Designing a minibinder against a ribosomal protein acetyltransferase

The target was the 30S ribosomal protein S5 alanine N-acetyltransferase from Alphaproteobacteria, or possibly one domain of it.

Target sequence: MSMREVLETITGRRPQLQLTSSNIILRIPEAADFLEYVRVRRANAERLRPVEPSWARDALSRSGFRRRLRHAQDLHQRQQGMALFMFLKDTNKLVGGVTLSWLDEGRPGTAMVGYWLDGVHEGQGLMKEGLVEVCRHAHVHCKIRRIEAACLPENMRSVHLLEACGFQREGLARQYLNINGAHRDHLLFARVQADPLTSE

Starting binder, 77 residues: GKAEQEEFFLLINELGRYLEVAAKEDPKYNEQLAKVQVIRKKLLAVLKSDDPENEKRFKKLQKQFMQTQGEVLKLQQ

Predicted complex (target, then binder):
Amino acid sequence: MSMREVLETITGRRPQLQLTSSNIILRIPEAADFLEYVRVRRANAERLRPVEPSWARDALSRSGFRRRLRHAQDLHQRQQGMALFMFLKDTNKLVGGVTLSWLDEGRPGTAMVGYWLDGVHEGQGLMKEGLVEVCRHAHVHCKIRRIEAACLPENMRSVHLLEACGFQREGLARQYLNINGAHRDHLLFARVQADPLTSE
Amino acid sequence: GKAEQEEFFLLINELGRYLEVAAKEDPKYNEQLAKVQVIRKKLLAVLKSDDPENEKRFKKLQKQFMQTQGEVLKLQQ
């Protein structure tokens, strides 16, 4: 048994997940992240709301954040996904998030990815680095064969990002998700384990 | 490398937190708590230096940690 497996037996819980790459750390959210999370999300609300599922009224409250923490722990402890905050390695500042969710018993080995980035950190390759690391971990350590993503057709930043991370366009899903009060069409993308992890 | 050392540091901290609570409730865990605290201190020294012996020191600390985990399992029965 590995050190992680023995620790899980001792504590009755899976050890916390942290992924590290060149410029960033991705880890499960903690209670202490609340104020920075609210500040960053509030500063980006005009940019994020038009492209994300509708925000709960209490999404930026303490109770809303506590619910986010519980969801992230449940995904991890039940081996149903990973909901990670992304931090700059050198400053420990929160810059975004990546969530990977297993698509359940009907499609074993398949996951859906979502992500968001603080707009002041766009254009620096951080989300590409984070998505590549999360996808690598999922393929190598989580038995995930296929990772799916969806974005609005006009969201060219996400289209280019997904392509740079080795995702391939597979179609258009009509009225796929409720985004900011209306059901919107989305482009569907996927990558598979056999695809190269380096996009260049 | 450094990524492996940082992951090990997280595992040490998790066992340390568990043992802090366990030792307050049952003194039989005091020895293992002390061992984990020593391992943690030594790993911090490895992480702070570029000593060529650091890989050997890291492997030794991993062995000590695995042994300490085994001792905790035996105490839990």

The starting site centred on the target's N-terminal helix, where Met3, Val6, Leu7 and Ile10 formed a hydrophobic strip. The binder covered it with Phe8, Leu11, Leu15 and Tyr18 from helix 1 and a row of helix 3 residues running from Gln62 to Gln76. Nearby, binder Glu7 made a salt bridge with target Arg4, and binder Leu10 rested against target Gln18.

However plausible, the structures and binding effects described here were computed, not measured. Every change was made in the binder, and each trial was built on the running best and compared with it.

Trial 1. Q69M greatly increased predicted affinity. In helix 3, Gln69 had lain against target Met3, Val6 and Ile10 while hydrogen bonding to the Met3 backbone. Methionine gave up that bond, kept the packing and also reached target Leu7, so a flexible nonpolar chain probably suited the strip better than an amide. Elsewhere, binder Glu6 gained a hydrogen bond to target Thr20 and a salt bridge to target Lys89. Q69M was carried forward.

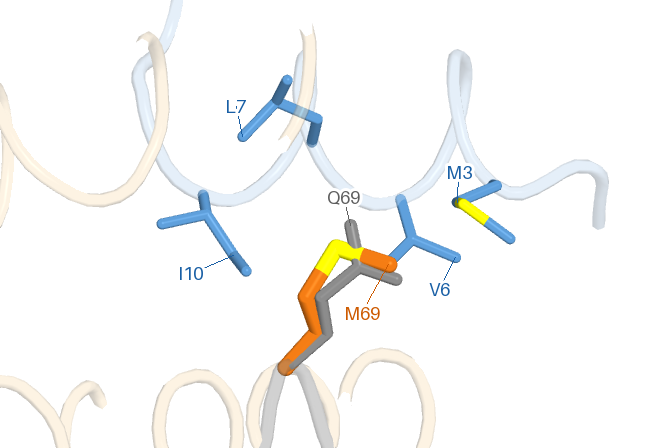
Q69M beside target Met3, Val6, Leu7 and Ile10, with the old binder laid onto the new pose, the old side chain gray, the new one orange and the target residues blue. Only one of the repeated predictions is pictured each time, with dashes for its possible hydrogen bonds; the text counts only contacts that most of the models share.

Trial 2. E14F was far inferior by the score. Glu14, in helix 1, had touched target Leu7, and phenylalanine added target Thr11, Arg13, Arg14 and Pro15. However, binder Glu6 lost its links to target Thr20 and Lys89. The broader local packing may have come at the expense of those polar contacts, and Glu14 was retained.

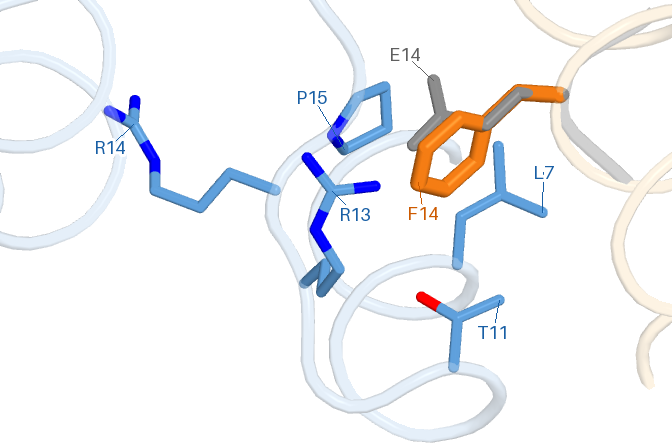
E14F with target Leu7, Thr11, Arg13, Arg14 and Pro15.

Trial 3. With V72K, predicted affinity decreased sharply. Val72 in helix 3 had sat against target Ile10, whereas lysine found no lasting partner. Binder Met69 also lost touch with target Met3. New polar contacts elsewhere did not compensate, suggesting that a charged chain was a poor cover for this end of the strip. Valine stayed.

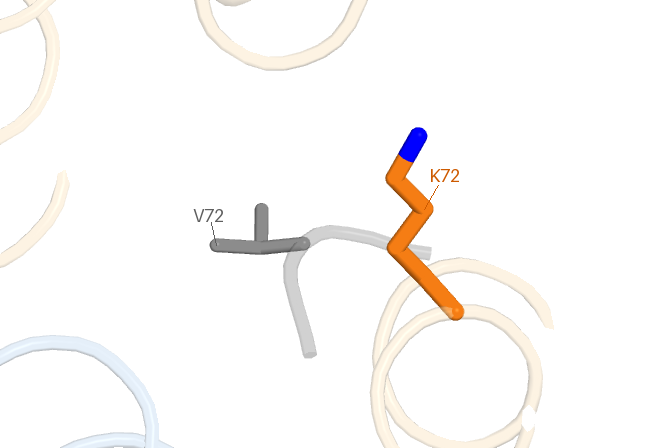
V72K, with the old binder laid onto the new pose.

Trial 4. Q62T/M69R was expected to hurt binding greatly. In helix 3, Gln62 had packed against target Met3, which threonine only grazed. Arginine at 69 kept target Val6 and Ile10 but lost Met3 and Leu7. A charge on the hydrophobic strip was a plausible cause, although the two changes were not tested separately. Neither was kept.

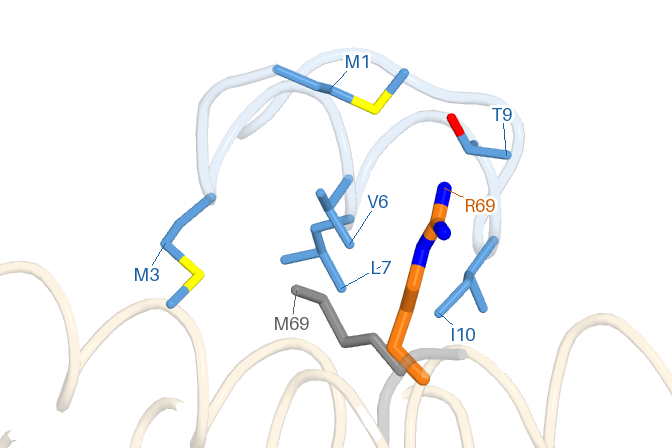
M69R with target Met1, Met3, Val6, Leu7, Thr9 and Ile10.

Trial 5. L11M was superior by the score. Leu11 in helix 1 had contacted target Arg4 and Leu7, and methionine kept both while extending to Met3, perhaps because its unbranched chain fitted more easily along the target helix. Binder Glu14 also gained a hydrogen bond to target Gln18, although binder Tyr18 lost one to the backbone of target Ile10. The running best now carried L11M/Q69M.

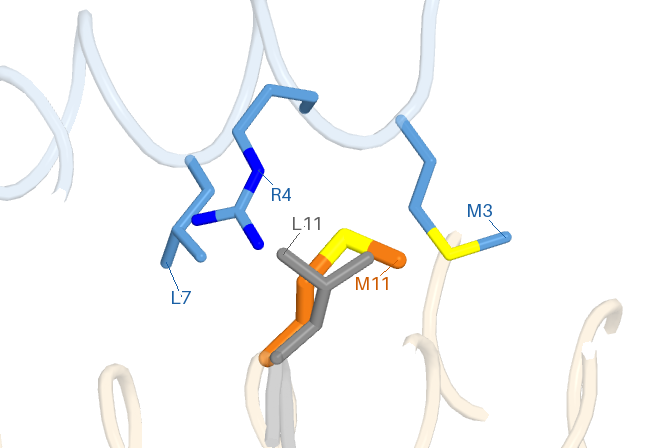
L11M with target Met3, Arg4 and Leu7.

Trial 6. L44F left predicted affinity about the same. From helix 2, leucine and phenylalanine both rested on the target loop residues Lys89 and Asp90. Binder Arg40 gained a hydrogen bond to the backbone of target Asp90, while binder Lys48 lost its salt bridge to that residue. These effects may have cancelled, and Leu44 remained.

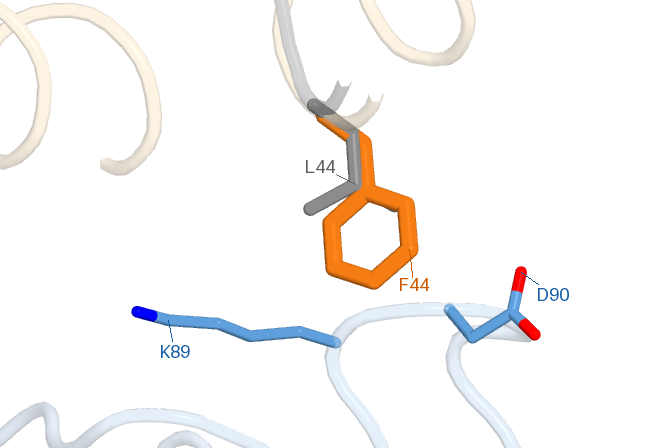
L44F with target Lys89 and Asp90.

Trial 7. R17N caused a large decrease in predicted affinity. Arg17 in helix 1 had lain against target Arg27 and Glu30, forming a salt bridge with the latter. The shorter, neutral asparagine still touched Glu30 but lost both the bridge and the Arg27 contact. Those interactions apparently outweighed any repulsion between the neighbouring arginines, and the change was dropped.

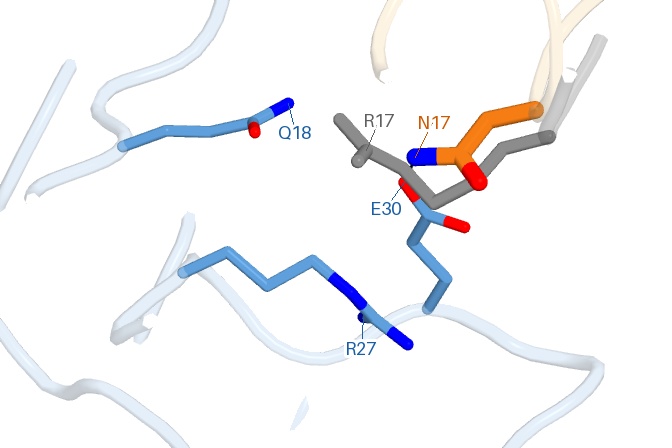
R17N with target Gln18, Arg27 and Glu30.

Trial 8. By the score, L10R was much inferior to the running best. Leu10 in helix 1 had covered Gln18, Thr20 and Ile25 on the target's strands, but arginine reached only Gln18. The salt bridge from binder Glu6 to target Lys89 disappeared, as did the hydrogen bond from binder Glu14 to target Gln18. This surface seemed to favor a compact nonpolar chain, and leucine was kept.

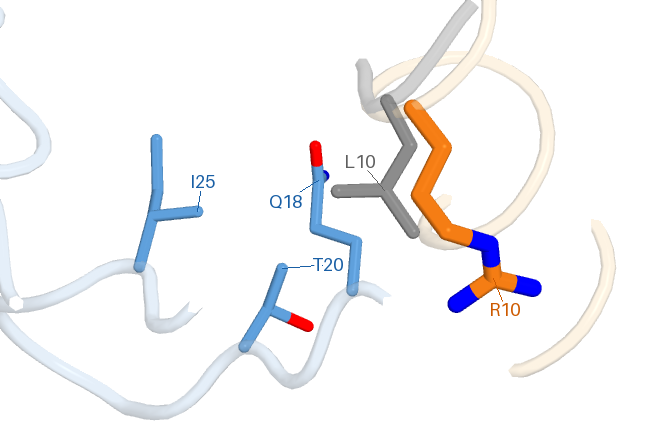
L10R with target Gln18, Thr20 and Ile25.

Trial 9. L73M was expected neither to help nor to hurt appreciably. Either side chain at this helix 3 position touched target Ile10, although binder Leu15 lost its own contact with that residue in the variant. Methionine found no additional partner here, unlike at binder positions 11 and 69, and was not adopted.

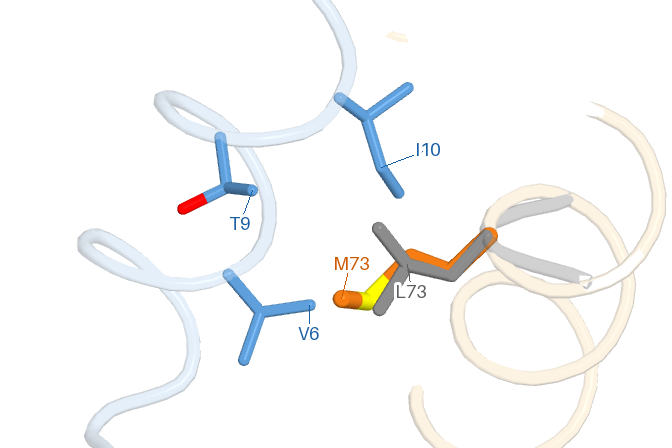
L73M with target Val6, Thr9 and Ile10.

Trial 10. After K48Y, predicted affinity decreased steeply. Lys48 in helix 2 had formed a salt bridge with target Asp90, while the uncharged tyrosine made no stable contact. In helix 1, binder Glu6 and Phe9 lost target Lys89, and binder Leu10 lost target Ile25. The charge pair may therefore have helped to seat the neighbouring interface. The change was discarded.

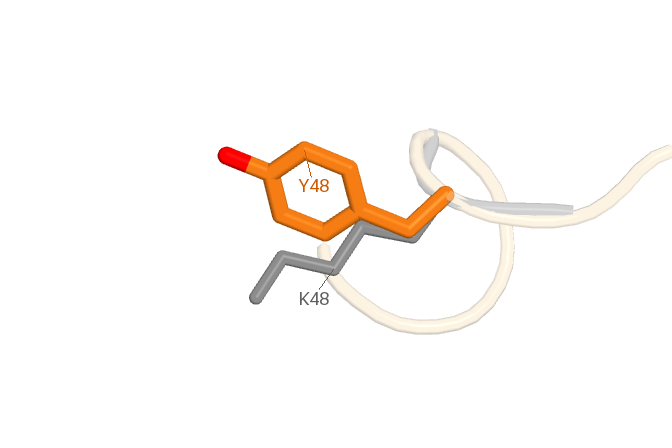
K48Y, with the old binder laid onto the new pose.

Trial 11. Y18E/R40K proved far inferior by the score. Tyr18 in helix 1 had covered target Ile10 and Thr11, and Arg40 in helix 2 had hydrogen bonded to target Asn92 and the Lys89 backbone. The variant could not be placed reliably on the target, so its contacts offered no explanation. Losing the aromatic ring, the guanidinium group or both might have been responsible, and neither change was kept.

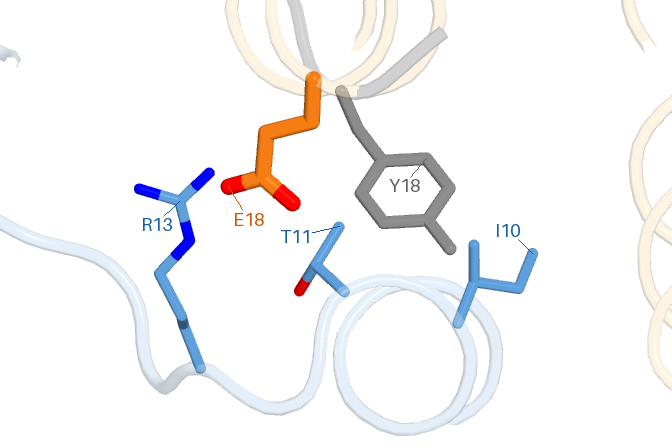
Y18E laid onto the earlier design's pose, with target Ile10, Thr11 and Arg13.

Trial 12. R40P was expected to hurt binding severely. Arginine's hydrogen bonds to target Lys89 and Asn92 vanished, and proline held no persistent contact. The binder shifted, its Glu6 losing target Lys89 and its Phe9 losing target Ile25 and Lys89. Because proline also tends to disrupt helices, distortion of helix 2 may have added to the cost. Arg40 stayed.

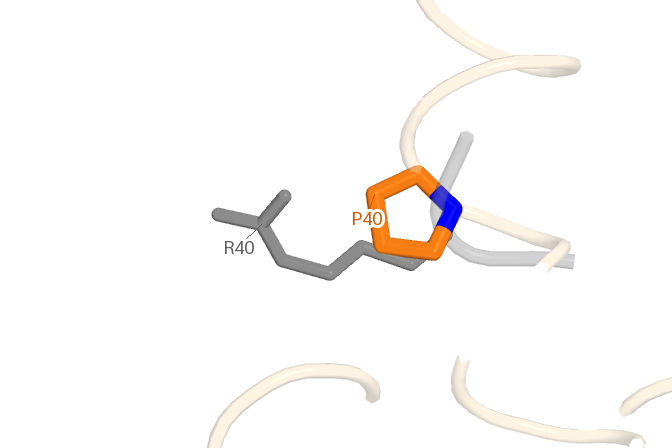
R40P, with the old binder laid onto the new pose.

Trial 13. M66R was roughly level with the running best by the score. Arginine leaned on target Met3 as methionine had, although its helix 3 neighbour Phe65 lost that contact. Possibly the arginine's hydrocarbon stem did the packing while its charge stayed in solvent. The change was not carried forward.

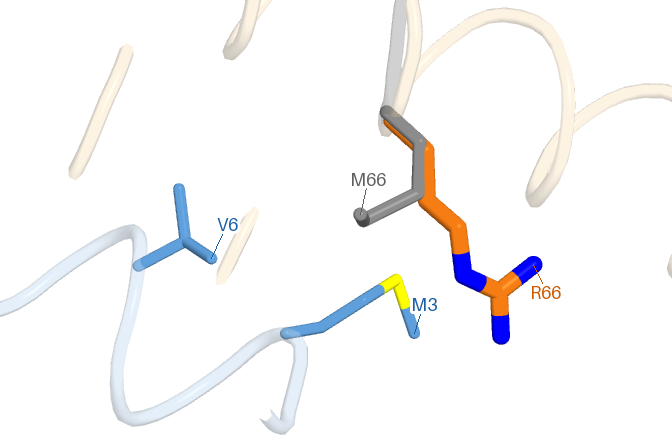
M66R with target Met3 and Val6.

Trial 14. L44D greatly decreased predicted affinity. Leucine had rested on target Lys89 and Asp90, but aspartate kept neither contact. The binder moved, and its Glu6 and Phe9 again parted from target Lys89. Since phenylalanine had been tolerated here, the likely problems were the loss of nonpolar surface and a negative charge near target Asp90. Leucine was retained.

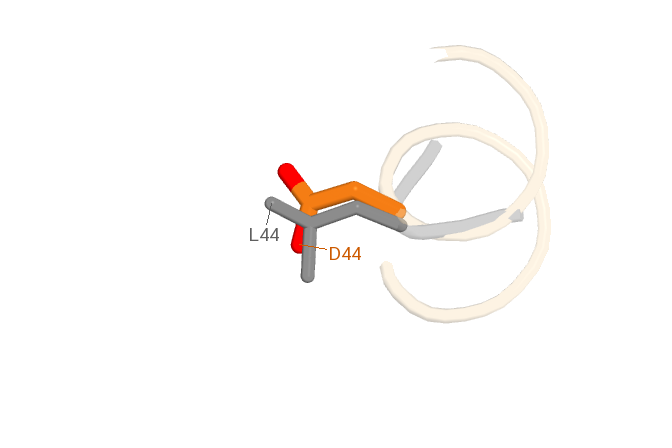
L44D, with the old binder laid onto the new pose.

Trial 15. L43S/K48R was expected to help binding. Position 43 in helix 2 had no regular target partner before or after. At 48, arginine preserved lysine's salt bridge to target Asp90 and added hydrogen bonds to target Asn23 and the Ser22 backbone, as a guanidinium group can donate in several directions. Binder Arg40 also gained packing against target Asn92. The contacts pointed toward Arg48, but its effect was not isolated from that of Ser43. Both changes joined the running best.

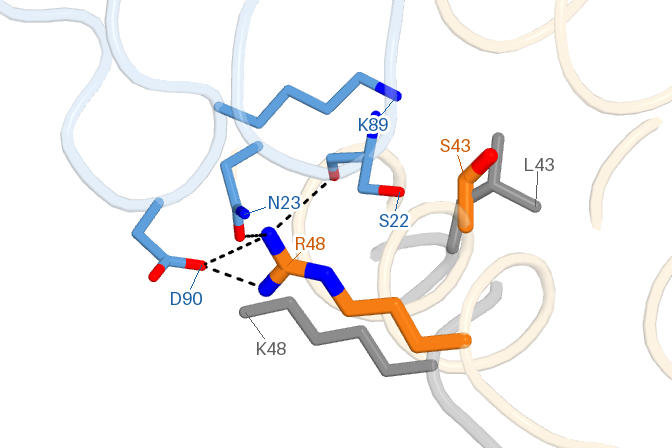
L43S/K48R with target Ser22, Asn23, Lys89 and Asp90.

Trial 16. With L15A, predicted affinity decreased. Leu15 in helix 1 had spanned target Leu7 and Ile10, whereas alanine only brushed Leu7. Binder Met69 also lost target Met3 and Leu7, and binder Glu7 lost its salt bridge to target Arg4. A methyl group was probably too small to support the packing around the strip, and Leu15 remained.

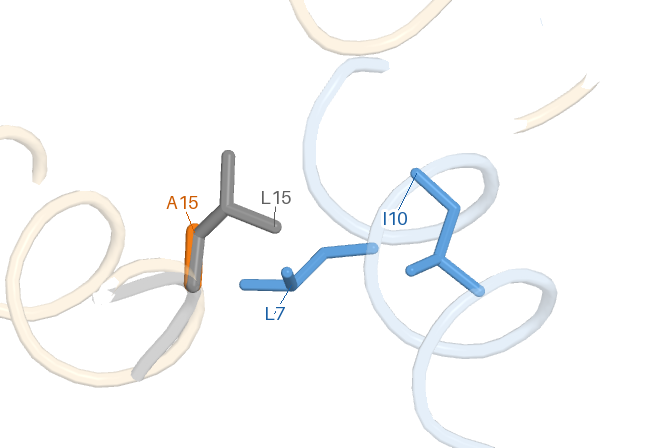
L15A with target Leu7 and Ile10.

Trial 17. M11Y/R48N came out far inferior by the score. Tyrosine at 11 touched target Met3, Arg4 and Leu7, just as methionine had. Asparagine at 48 scarcely reached target Ser22 and lost arginine's hydrogen bonds and its salt bridge to target Asp90. That loss was the more visible explanation, although a poor fit of the bulky tyrosine could not be excluded. Both changes were rejected.

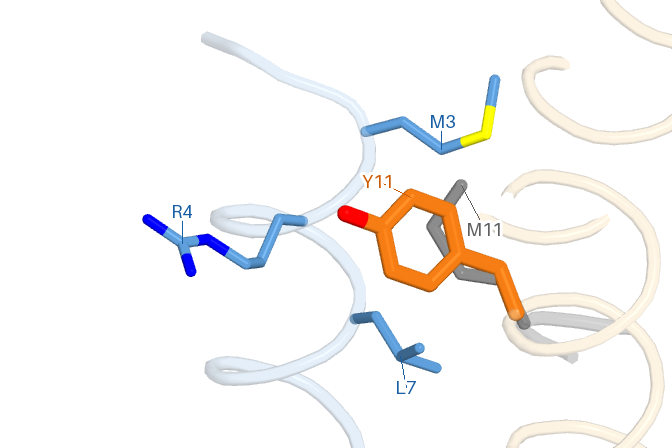
M11Y with target Met3, Arg4 and Leu7.

The best design overall carried L11M/L43S/K48R/Q69M. It was far superior to the start by the score, and its interface was predicted with confidence.

Final binder: GKAEQEEFFLMINELGRYLEVAAKEDPKYNEQLAKVQVIRKKSLAVLRSDDPENEKRFKKLQKQFMQTMGEVLKLQQ

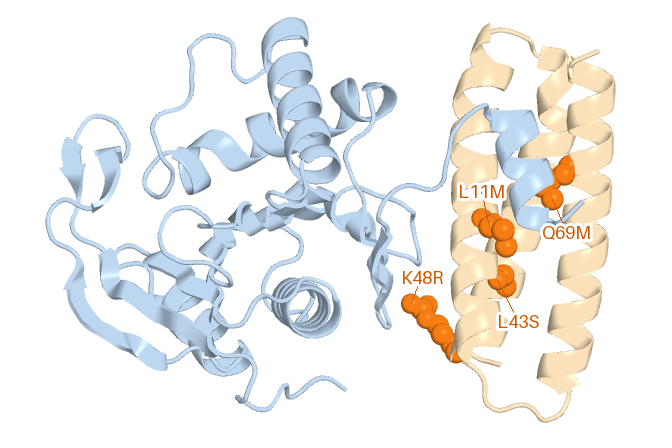
The whole final complex, with the target pale blue, the binder pale orange and the side chains that differ from the start as orange spheres.

The predictions favored a binder that covered the target's N-terminal helix with nonpolar side chains. Methionines at binder positions 11 and 69 each spanned target Met3 and Leu7, supported by binder Leu15 and Val72 against target Ile10. On the target's strands, binder Leu10 was preferred to arginine over Gln18, Thr20 and Ile25. Binder positions 66 and 73 tolerated the replacements tried without gaining from them.

At the target's loops, the predictions favored long, positively charged side chains: binder Arg17 for target Glu30, binder Arg40 for target Lys89 and Asn92, and a basic residue at binder position 48 for target Asp90, with arginine faring best in company with Ser43. Between the last two, binder position 44 suited a hydrophobic residue, either leucine or phenylalanine. The changes to avoid, by these predictions, were positive charge at binder positions 10, 72 and probably 69, an acid at 44, phenylalanine at 14, a very small residue at 15, proline at 40, and loss of the basic side chain at 17 or 48.